# Tuning a nanobody against a Bacteroidales peptidyl-prolyl isomerase

A phenylalanine on a loop was the landmark of this site on a Bacteroidales peptidyl-prolyl cis-trans isomerase, and the starting nanobody surrounded it with framework and CDR side chains. All structures and binding outcomes here were computed, with no affinity measurements behind them.

Target sequence: MPQVDNTYKLRNQEFLQEYAQKPGVKIMFNGVMYREISKGNGPKPSPKSFVTVHYVGKLINGKVFDQTQKGRPATFRLNELITGWITSLREMPCGSRWEIVIPYNLGYGSRPSGPIKAFSTLIFDITLLDVR

Starting nanobody: QVQLVETGGGLVQPGGSLRLSCAASGFTFSDYGMGWARQVPGKGLEWVSYISFEGWSAYQDSVKGRFTISRDNAKSTVYLQMNSLKPEDTAVYYCATAYFDESDREYKLSWGQGTQVTVSS

Predicted starting complex, target first:
């Protein structure tokens, strides 16, 4: 059997447990957690929507693995993104800014993906700027 | 095909305890997180607790320290131990899971029938 780094996997799981205890944290029953930094009043995306966002994505050690640059938001087709984004953004009113915590099974899974090690919890700060 | 069946509700005095159980079938229980939500009379549905497939757990603020979620994968059952019950806990309690539906290739939310918990003197 291939060897799995159980220490890193456990640290990512412990992060989820600790985040779940913070005040104001809400959870979806697939395990995605979030905290509303600010509330928007616009429409929520549908599965076929294009979403325009600013975001910063971090690992549990604080390392940024992906982000938009200031003034240069990204536009994505929602159905093409990782599951944790799809389920989260479906619940975000346009104009909202959320911190979103994604367990690995709804992110990049049990295999490495570029700079993201297997079993990584993903922490995103996402501002939803537009829904089309 | 997915079935969730809650038991353990009832009438209890303030300060009392109840243990809810949810028997699950029709999916690979050990691969999925399980949750509890409640429908308070005159109010919307609110989440109560969640336990992941790996065993980490979460609680809404109003029940932290009083409620404990647990699971037994061998019995395909999730539990909610409710201690120090208050009249505000009166609700229909539902077991829930978001499972991956292979035919539609998406996560779907499934609910049980609910069990009534009434906290009253």
């Amino acid at each position: 059997m291939p060897q799995v780094d159980n220490t890193y996997k456990l640290r990512n799981q412990e992060f989820l447990q600790e985040y779940a205890q913070k005040p104001g944290v809400k959870i979806m029953f697939n395990g995605v957690m979030y905290r509303e930094i600010s509330k928007g009043n616009g429409p929520k995306p549908s599965p076929k929507s294009f979403v325009t966002v600013h975001y910063v994505g971090k690992l549990i050690n604080g390392k940024v693995f992906d982000q938009t640059q200031k003034g240069r938001p990204a536009t994505f087709r929602l159905n093409e993104l990782i599951t944790g984004w799809i389920t989260s953004l479906r619940e975000m009113p346009c104009g909202s800014r959320w911190e979103i915590v994604i367990p690995y099974n709804l992110g990049y899974g049990s295999r490495p993906s570029g700079p993201i090690k297997a079993f990584s919890t993903l922490i995103f700060d996402i501002t939803l700027l537009d829904v089309r | 095909q997915v079935q969730l069946v809650e038991t353990g509700g009832g009438l209890v005095q303030p300060g009392g305890s109840l243990r809810l159980s949810c028997a699950a079938s029709g999916f690979t229980f050990s691969d999925y997180g399980m949750g509890w939500a409640r429908q308070v009379p005159g109010k919307g549905l609110e989440w109560v607790s969640y336990i992941s497939f790996e065993g980490w757990s979460a609680y809404q603020d109003s029940v932290k320290g009083r409620f404990t979620i647990s699971r037994d994968n061998a019995k395909s059952t999730v539990y909610l131990q409710m201690n120090s019950l208050k009249p505000e806990d009166t609700a229909v309690y539902y077991c829930a899971t978001a499972y991956f539906d292979e035919s539609d290739r998406e996560y779907k939310l499934s609910w049980g029938q609910g069990t009534q918990v009434t906290v009253s003197s």

Residues are numbered sequentially along each chain, without an antibody numbering scheme. The landmark, target Phe29, touched binder Ala37, Trp47, Tyr50, Ala96, Ala98, Leu109 and Trp111. CDR2 also reached the target helix running through Lys9 and Gln17, while CDR3 met the helix bearing Thr83. Each variant added one mutation to the template, the best design up to that point.

## Trp56 to His

Replacing CDR2 Trp56 with His made the nanobody far less likely to bind, by the model. The tryptophan had lain against target Leu16, Gln17, Ile27, Gly31 and Met33, and the variant could not be placed reliably. A smaller, more polar ring probably covered this largely hydrophobic patch poorly.

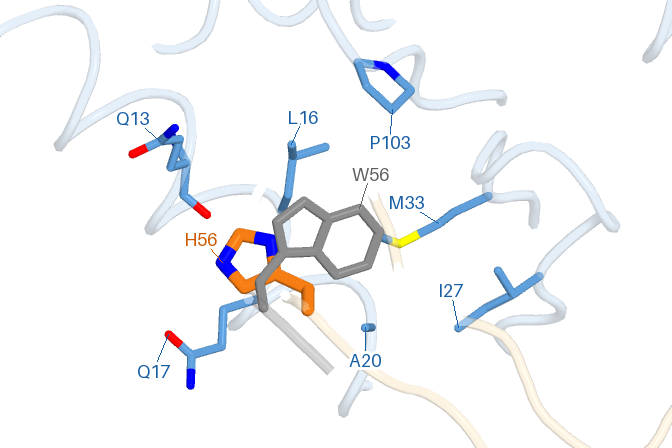
Binder Trp56 to His near target Leu16, Gln17, Ile27 and Met33, with the old side chain gray, the new one orange and target residues blue. Only one of the repeated predictions is pictured each time, with dashes for its possible hydrogen bonds; the description keeps to bonds found in a majority of the models.

## Ser57 to Gln

Predicted binding was essentially unchanged when CDR2 Ser57 became Gln. The serine had hydrogen-bonded to target Gln17 through its backbone, whereas the glutamine only grazed that residue. The longer side chain apparently offered nothing extra, and the template kept Ser.

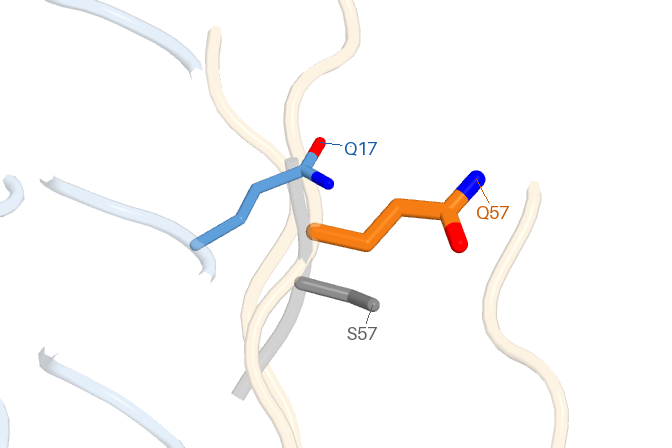
Binder Ser57 to Gln beside target Gln17.

## Tyr107 to His

The modelled interface deteriorated sharply with His in place of CDR3 Tyr107. Tyrosine had rested on target Thr83 and Leu106, but histidine made no lasting contact, and binder Lys64 also stopped packing against target Gln21. Imidazole may have been too small and polar for these methyl-bearing neighbours.

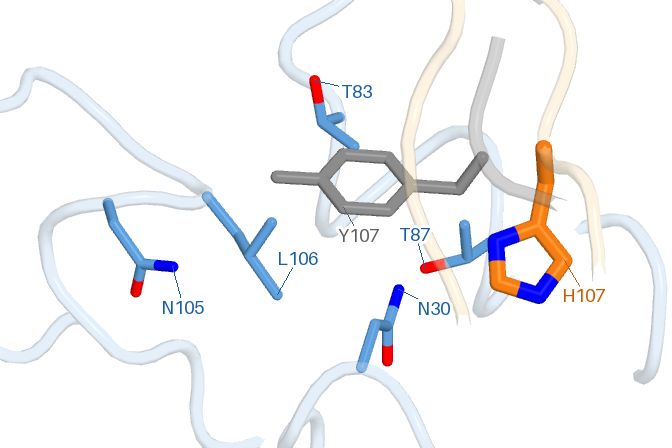
Binder Tyr107 to His with target Asn30, Thr83, Thr87 and Leu106.

## Gly35 to Asn

Mutating CDR1 Gly35 to Asn was predicted to impair binding severely. Glycine had just brushed target Phe29, and with asparagine the model found no convincing arrangement of the complex. A polar side chain here plausibly intruded on the space around the phenyl ring.

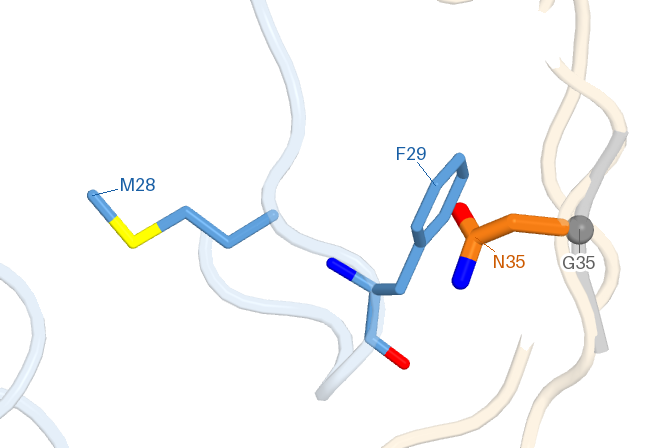
Binder Gly35 to Asn, overlaid on the template's pose, near target Met28 and Phe29.

## Tyr50 to Leu

With CDR2 Tyr50 changed to Leu, predicted binding was much weaker. The tyrosine had spanned target Ile27, Phe29, Asn30 and Gly31, while the variant's position on the target was uncertain. Leucine is hydrophobic too, so the flat ring, its reach or its hydroxyl probably mattered.

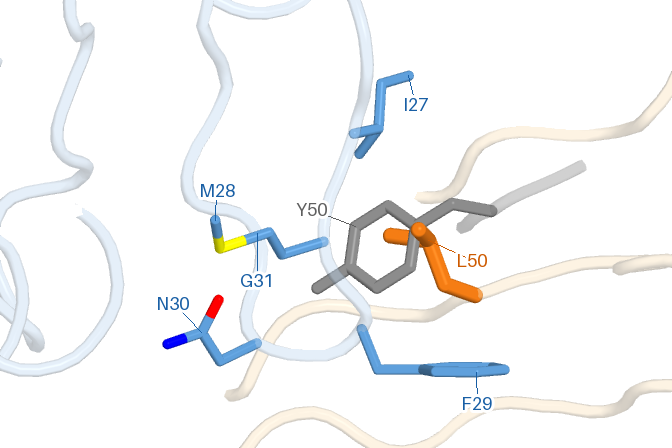
Binder Tyr50 to Leu along target Ile27 through Gly31.

## Tyr107 to Phe

Phe at binder position 107 left the complex about as stable as Tyr did, by the model. It retained target Thr83 and Leu106 and added Asn30 and Thr87. The hydroxyl therefore seemed dispensable, but the extra contacts brought no clear gain, and the template stayed as it was.

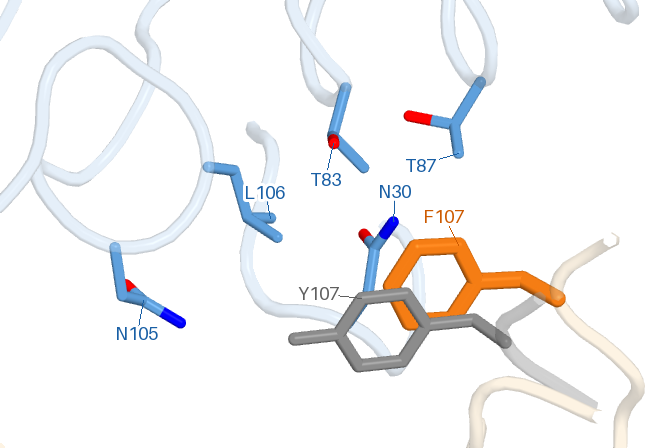
Binder Tyr107 to Phe among target Asn30, Thr83, Thr87 and Leu106.

## Glu54 to Trp

Exchanging CDR2 Glu54 for Trp was predicted to destabilize the complex greatly. Glutamate had formed a salt bridge with target Lys9 and had both hydrogen-bonded to and packed against target Tyr104. Tryptophan settled against target Gln13, Leu16 and Pro103 instead. Elsewhere, binder Lys64 lost its hold on target Gln21, and binder Tyr107 left target Leu106. The new packing apparently could not replace well-placed polar bonds.

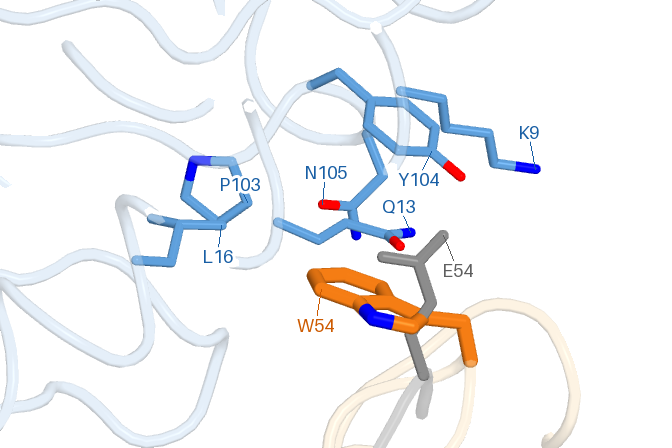
Binder Glu54 to Trp near target Lys9, Gln13, Leu16, Pro103 and Tyr104.

## Gly35 to Trp

The variant with Trp for binder Gly35 was much less likely to bind, by the model. Glycine's faint contact with target Phe29 gave way to a complex with no dependable orientation. Since a polar amide and a large aromatic had fared alike, lack of room was the simplest explanation.

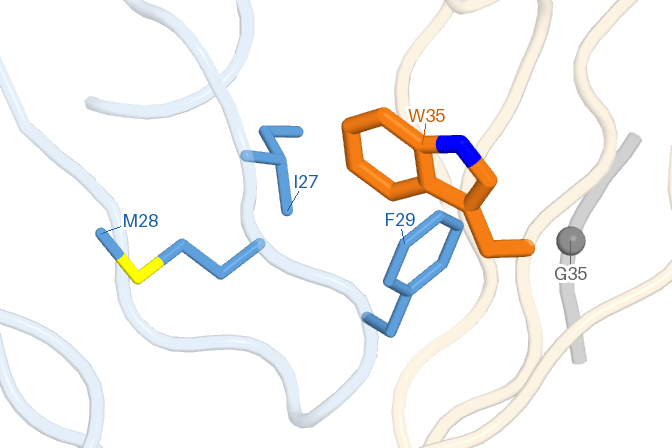
Binder Gly35 to Trp beside target Ile27, Met28 and Phe29.

## Gly55 to Ala

Changing CDR2 Gly55 to Ala made little difference to predicted binding. Neither residue touched the target consistently. The loop seemed to tolerate a methyl group without profiting from it, so Gly remained.

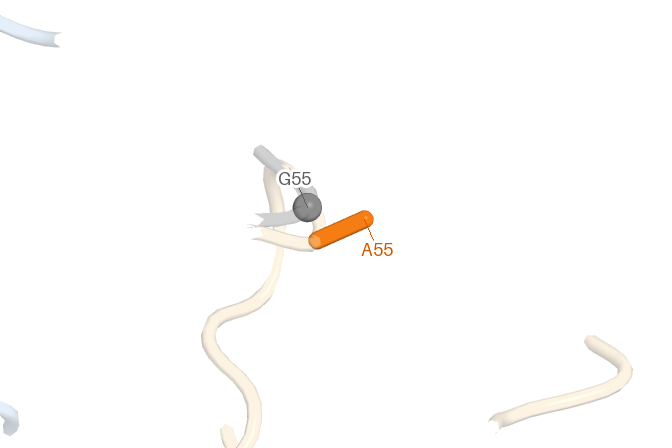
Binder Gly55 to Ala, with no target residue close enough to draw.

## Tyr107 to Trp

The modelled interface improved when binder Tyr107 became Trp, and this variant became the template. The indole kept target Thr83 and Leu106 and extended to Asn30 and Thr87, although binder Trp47 came off target Phe29. Phenylalanine had reached the same partners without a gain, so their identity alone did not explain the result. The larger ring may have covered them more fully.

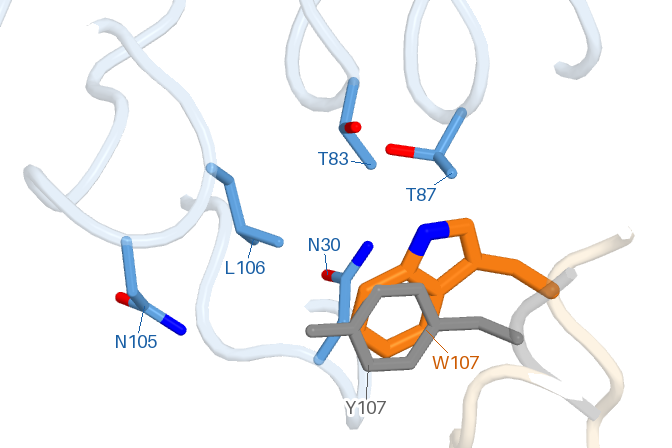
Binder Tyr107 to Trp among target Asn30, Thr83, Thr87 and Leu106.

## Glu54 to Gln

On the Trp107 template, Gln in place of binder Glu54 gave far weaker predicted binding. Glutamine still leaned on target Tyr104 but made neither the hydrogen bond to it nor the salt bridge to target Lys9. Binder Ala37 and Lys64 also lost their packing on target Phe29 and Gln21, respectively. Because Gln has nearly the same shape as Glu, this pointed to a need for the charged carboxylate.

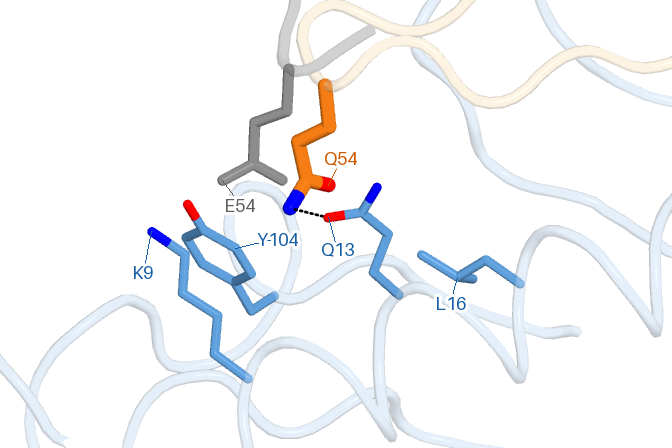
Binder Glu54 to Gln near target Lys9, Gln13 and Tyr104.

## Leu109 to Gln

Mutating CDR3 Leu109 to Gln was predicted to improve binding, and Gln109 joined Trp107 in the template. Leucine had touched target Phe29, whereas glutamine had no stable partner on the target. Binder Trp47 gained a hydrogen bond to the backbone of target Val25, and binder Trp56 lost target Ile27. The local contacts did not explain the gain, though a small shift in the nanobody's seating may have contributed.

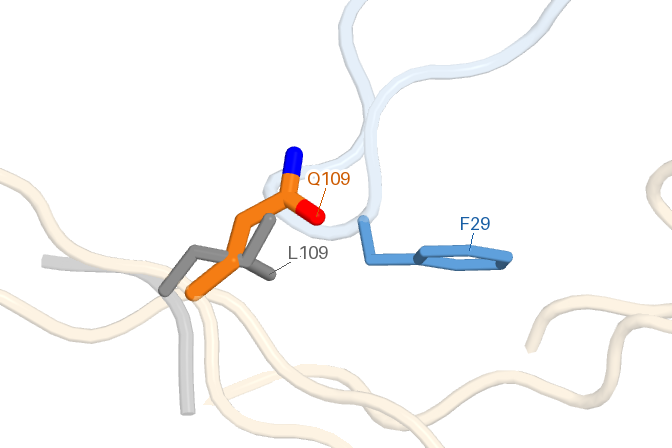
Binder Leu109 to Gln near target Phe29.

## Trp107 to Gln

Predicted binding was weaker after binder Trp107 was replaced with Gln, so the template kept Trp. Glutamine hydrogen-bonded to target Asn30 and packed on Asn30 and Thr87, but gave up Thr83 and Leu106. Binder Phe100 picked up target Thr83 and Ile86, and binder Phe53 reached target Tyr104. Meanwhile, binder Trp47 lost its bond to target Val25, and binder Lys64 its packing on target Gln21. As with histidine, a smaller polar group seemed a poor substitute for a broad hydrophobic ring.

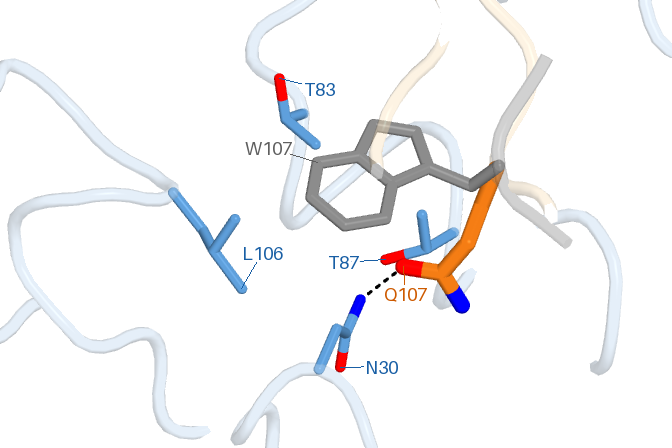
Binder Trp107 to Gln with target Asn30, Thr83, Thr87 and Leu106.

## Glu54 to Asp

Shortening binder Glu54 to Asp was predicted to impair binding heavily. In place of a complex with bonds to target Lys9 and Tyr104, the model returned no trustworthy placement. Aspartate keeps the charge but is one methylene shorter, which suggested that the position needed reach as well as charge.

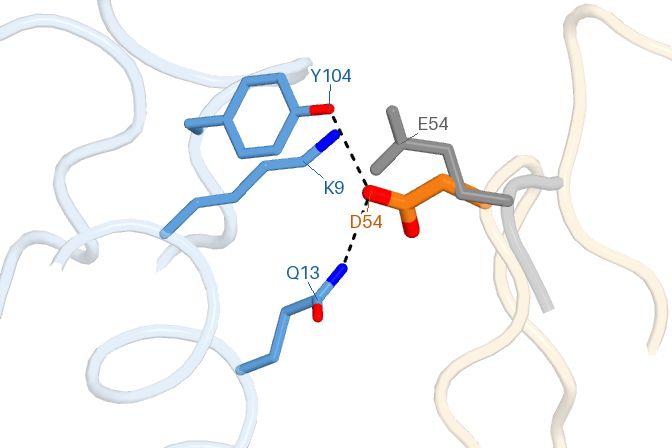
Binder Glu54 to Asp near target Lys9, Gln13 and Tyr104.

## Ala98 to Ile

Ile in place of CDR3 Ala98 was predicted to stabilize the complex, and the mutation was kept. Like alanine, it packed on target Phe29 and Asn30 and shared a backbone-to-backbone hydrogen bond with Phe29, but it also reached target Met28. Binder Trp47 returned to Phe29, while binder Trp107 let go of target Asn30 and Leu106. The branched side chain probably filled spare room beside the loop.

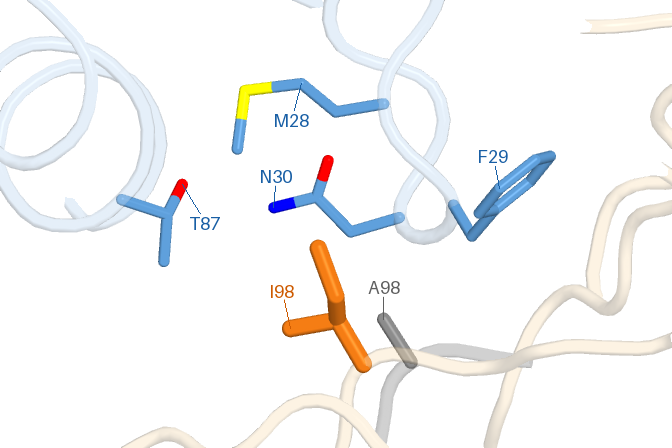
Binder Ala98 to Ile against target Met28, Phe29, Asn30 and Thr87.

## The resulting nanobody

The best design carried Ala98 to Ile, Tyr107 to Trp and Leu109 to Gln. Its predicted binding was far stronger than that of the starting nanobody, and its interface was modelled with confidence.

Final sequence: QVQLVETGGGLVQPGGSLRLSCAASGFTFSDYGMGWARQVPGKGLEWVSYISFEGWSAYQDSVKGRFTISRDNAKSTVYLQMNSLKPEDTAVYYCATIYFDESDREWKQSWGQGTQVTVSS

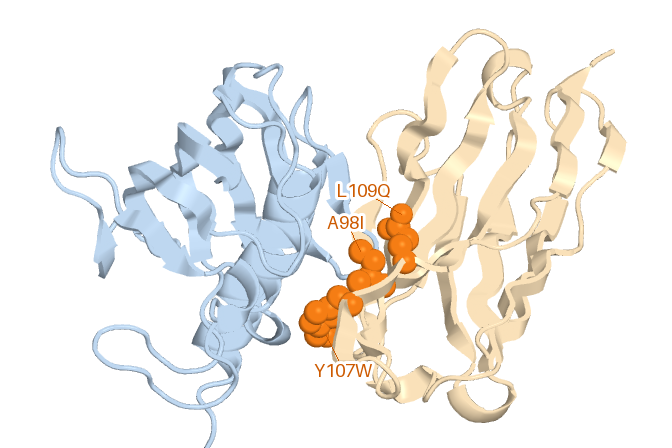
The whole final complex, with the target pale blue, the binder pale orange and the side chains that differ from the start as orange spheres.

## What this target wants from a binder

The predictions favored a snug, mostly hydrophobic enclosure for target Phe29, formed by binder Ala37, Trp47, Tyr50, Ala96, Ile98 and Trp111. They preferred Ile to Ala at position 98, Tyr to Leu at 50, and no side chain at 35. Not every contact with that ring was worth keeping, as they also preferred Gln to Leu at 109.

Around this centre, the model favored large aromatics, with binder Trp56 over target Leu16 and Met33 and binder Trp107 over target Thr83 and Thr87. It also favored a full-length glutamate at binder position 54, bridging target Lys9 and Tyr104. Binder positions 55 and 57 were indifferent to the one change tried at each. The mutations to avoid, by these predictions, were those that crowded position 35, removed the ring at 50, put smaller polar residues at 56 or 107, or altered the charge or reach of Glu54.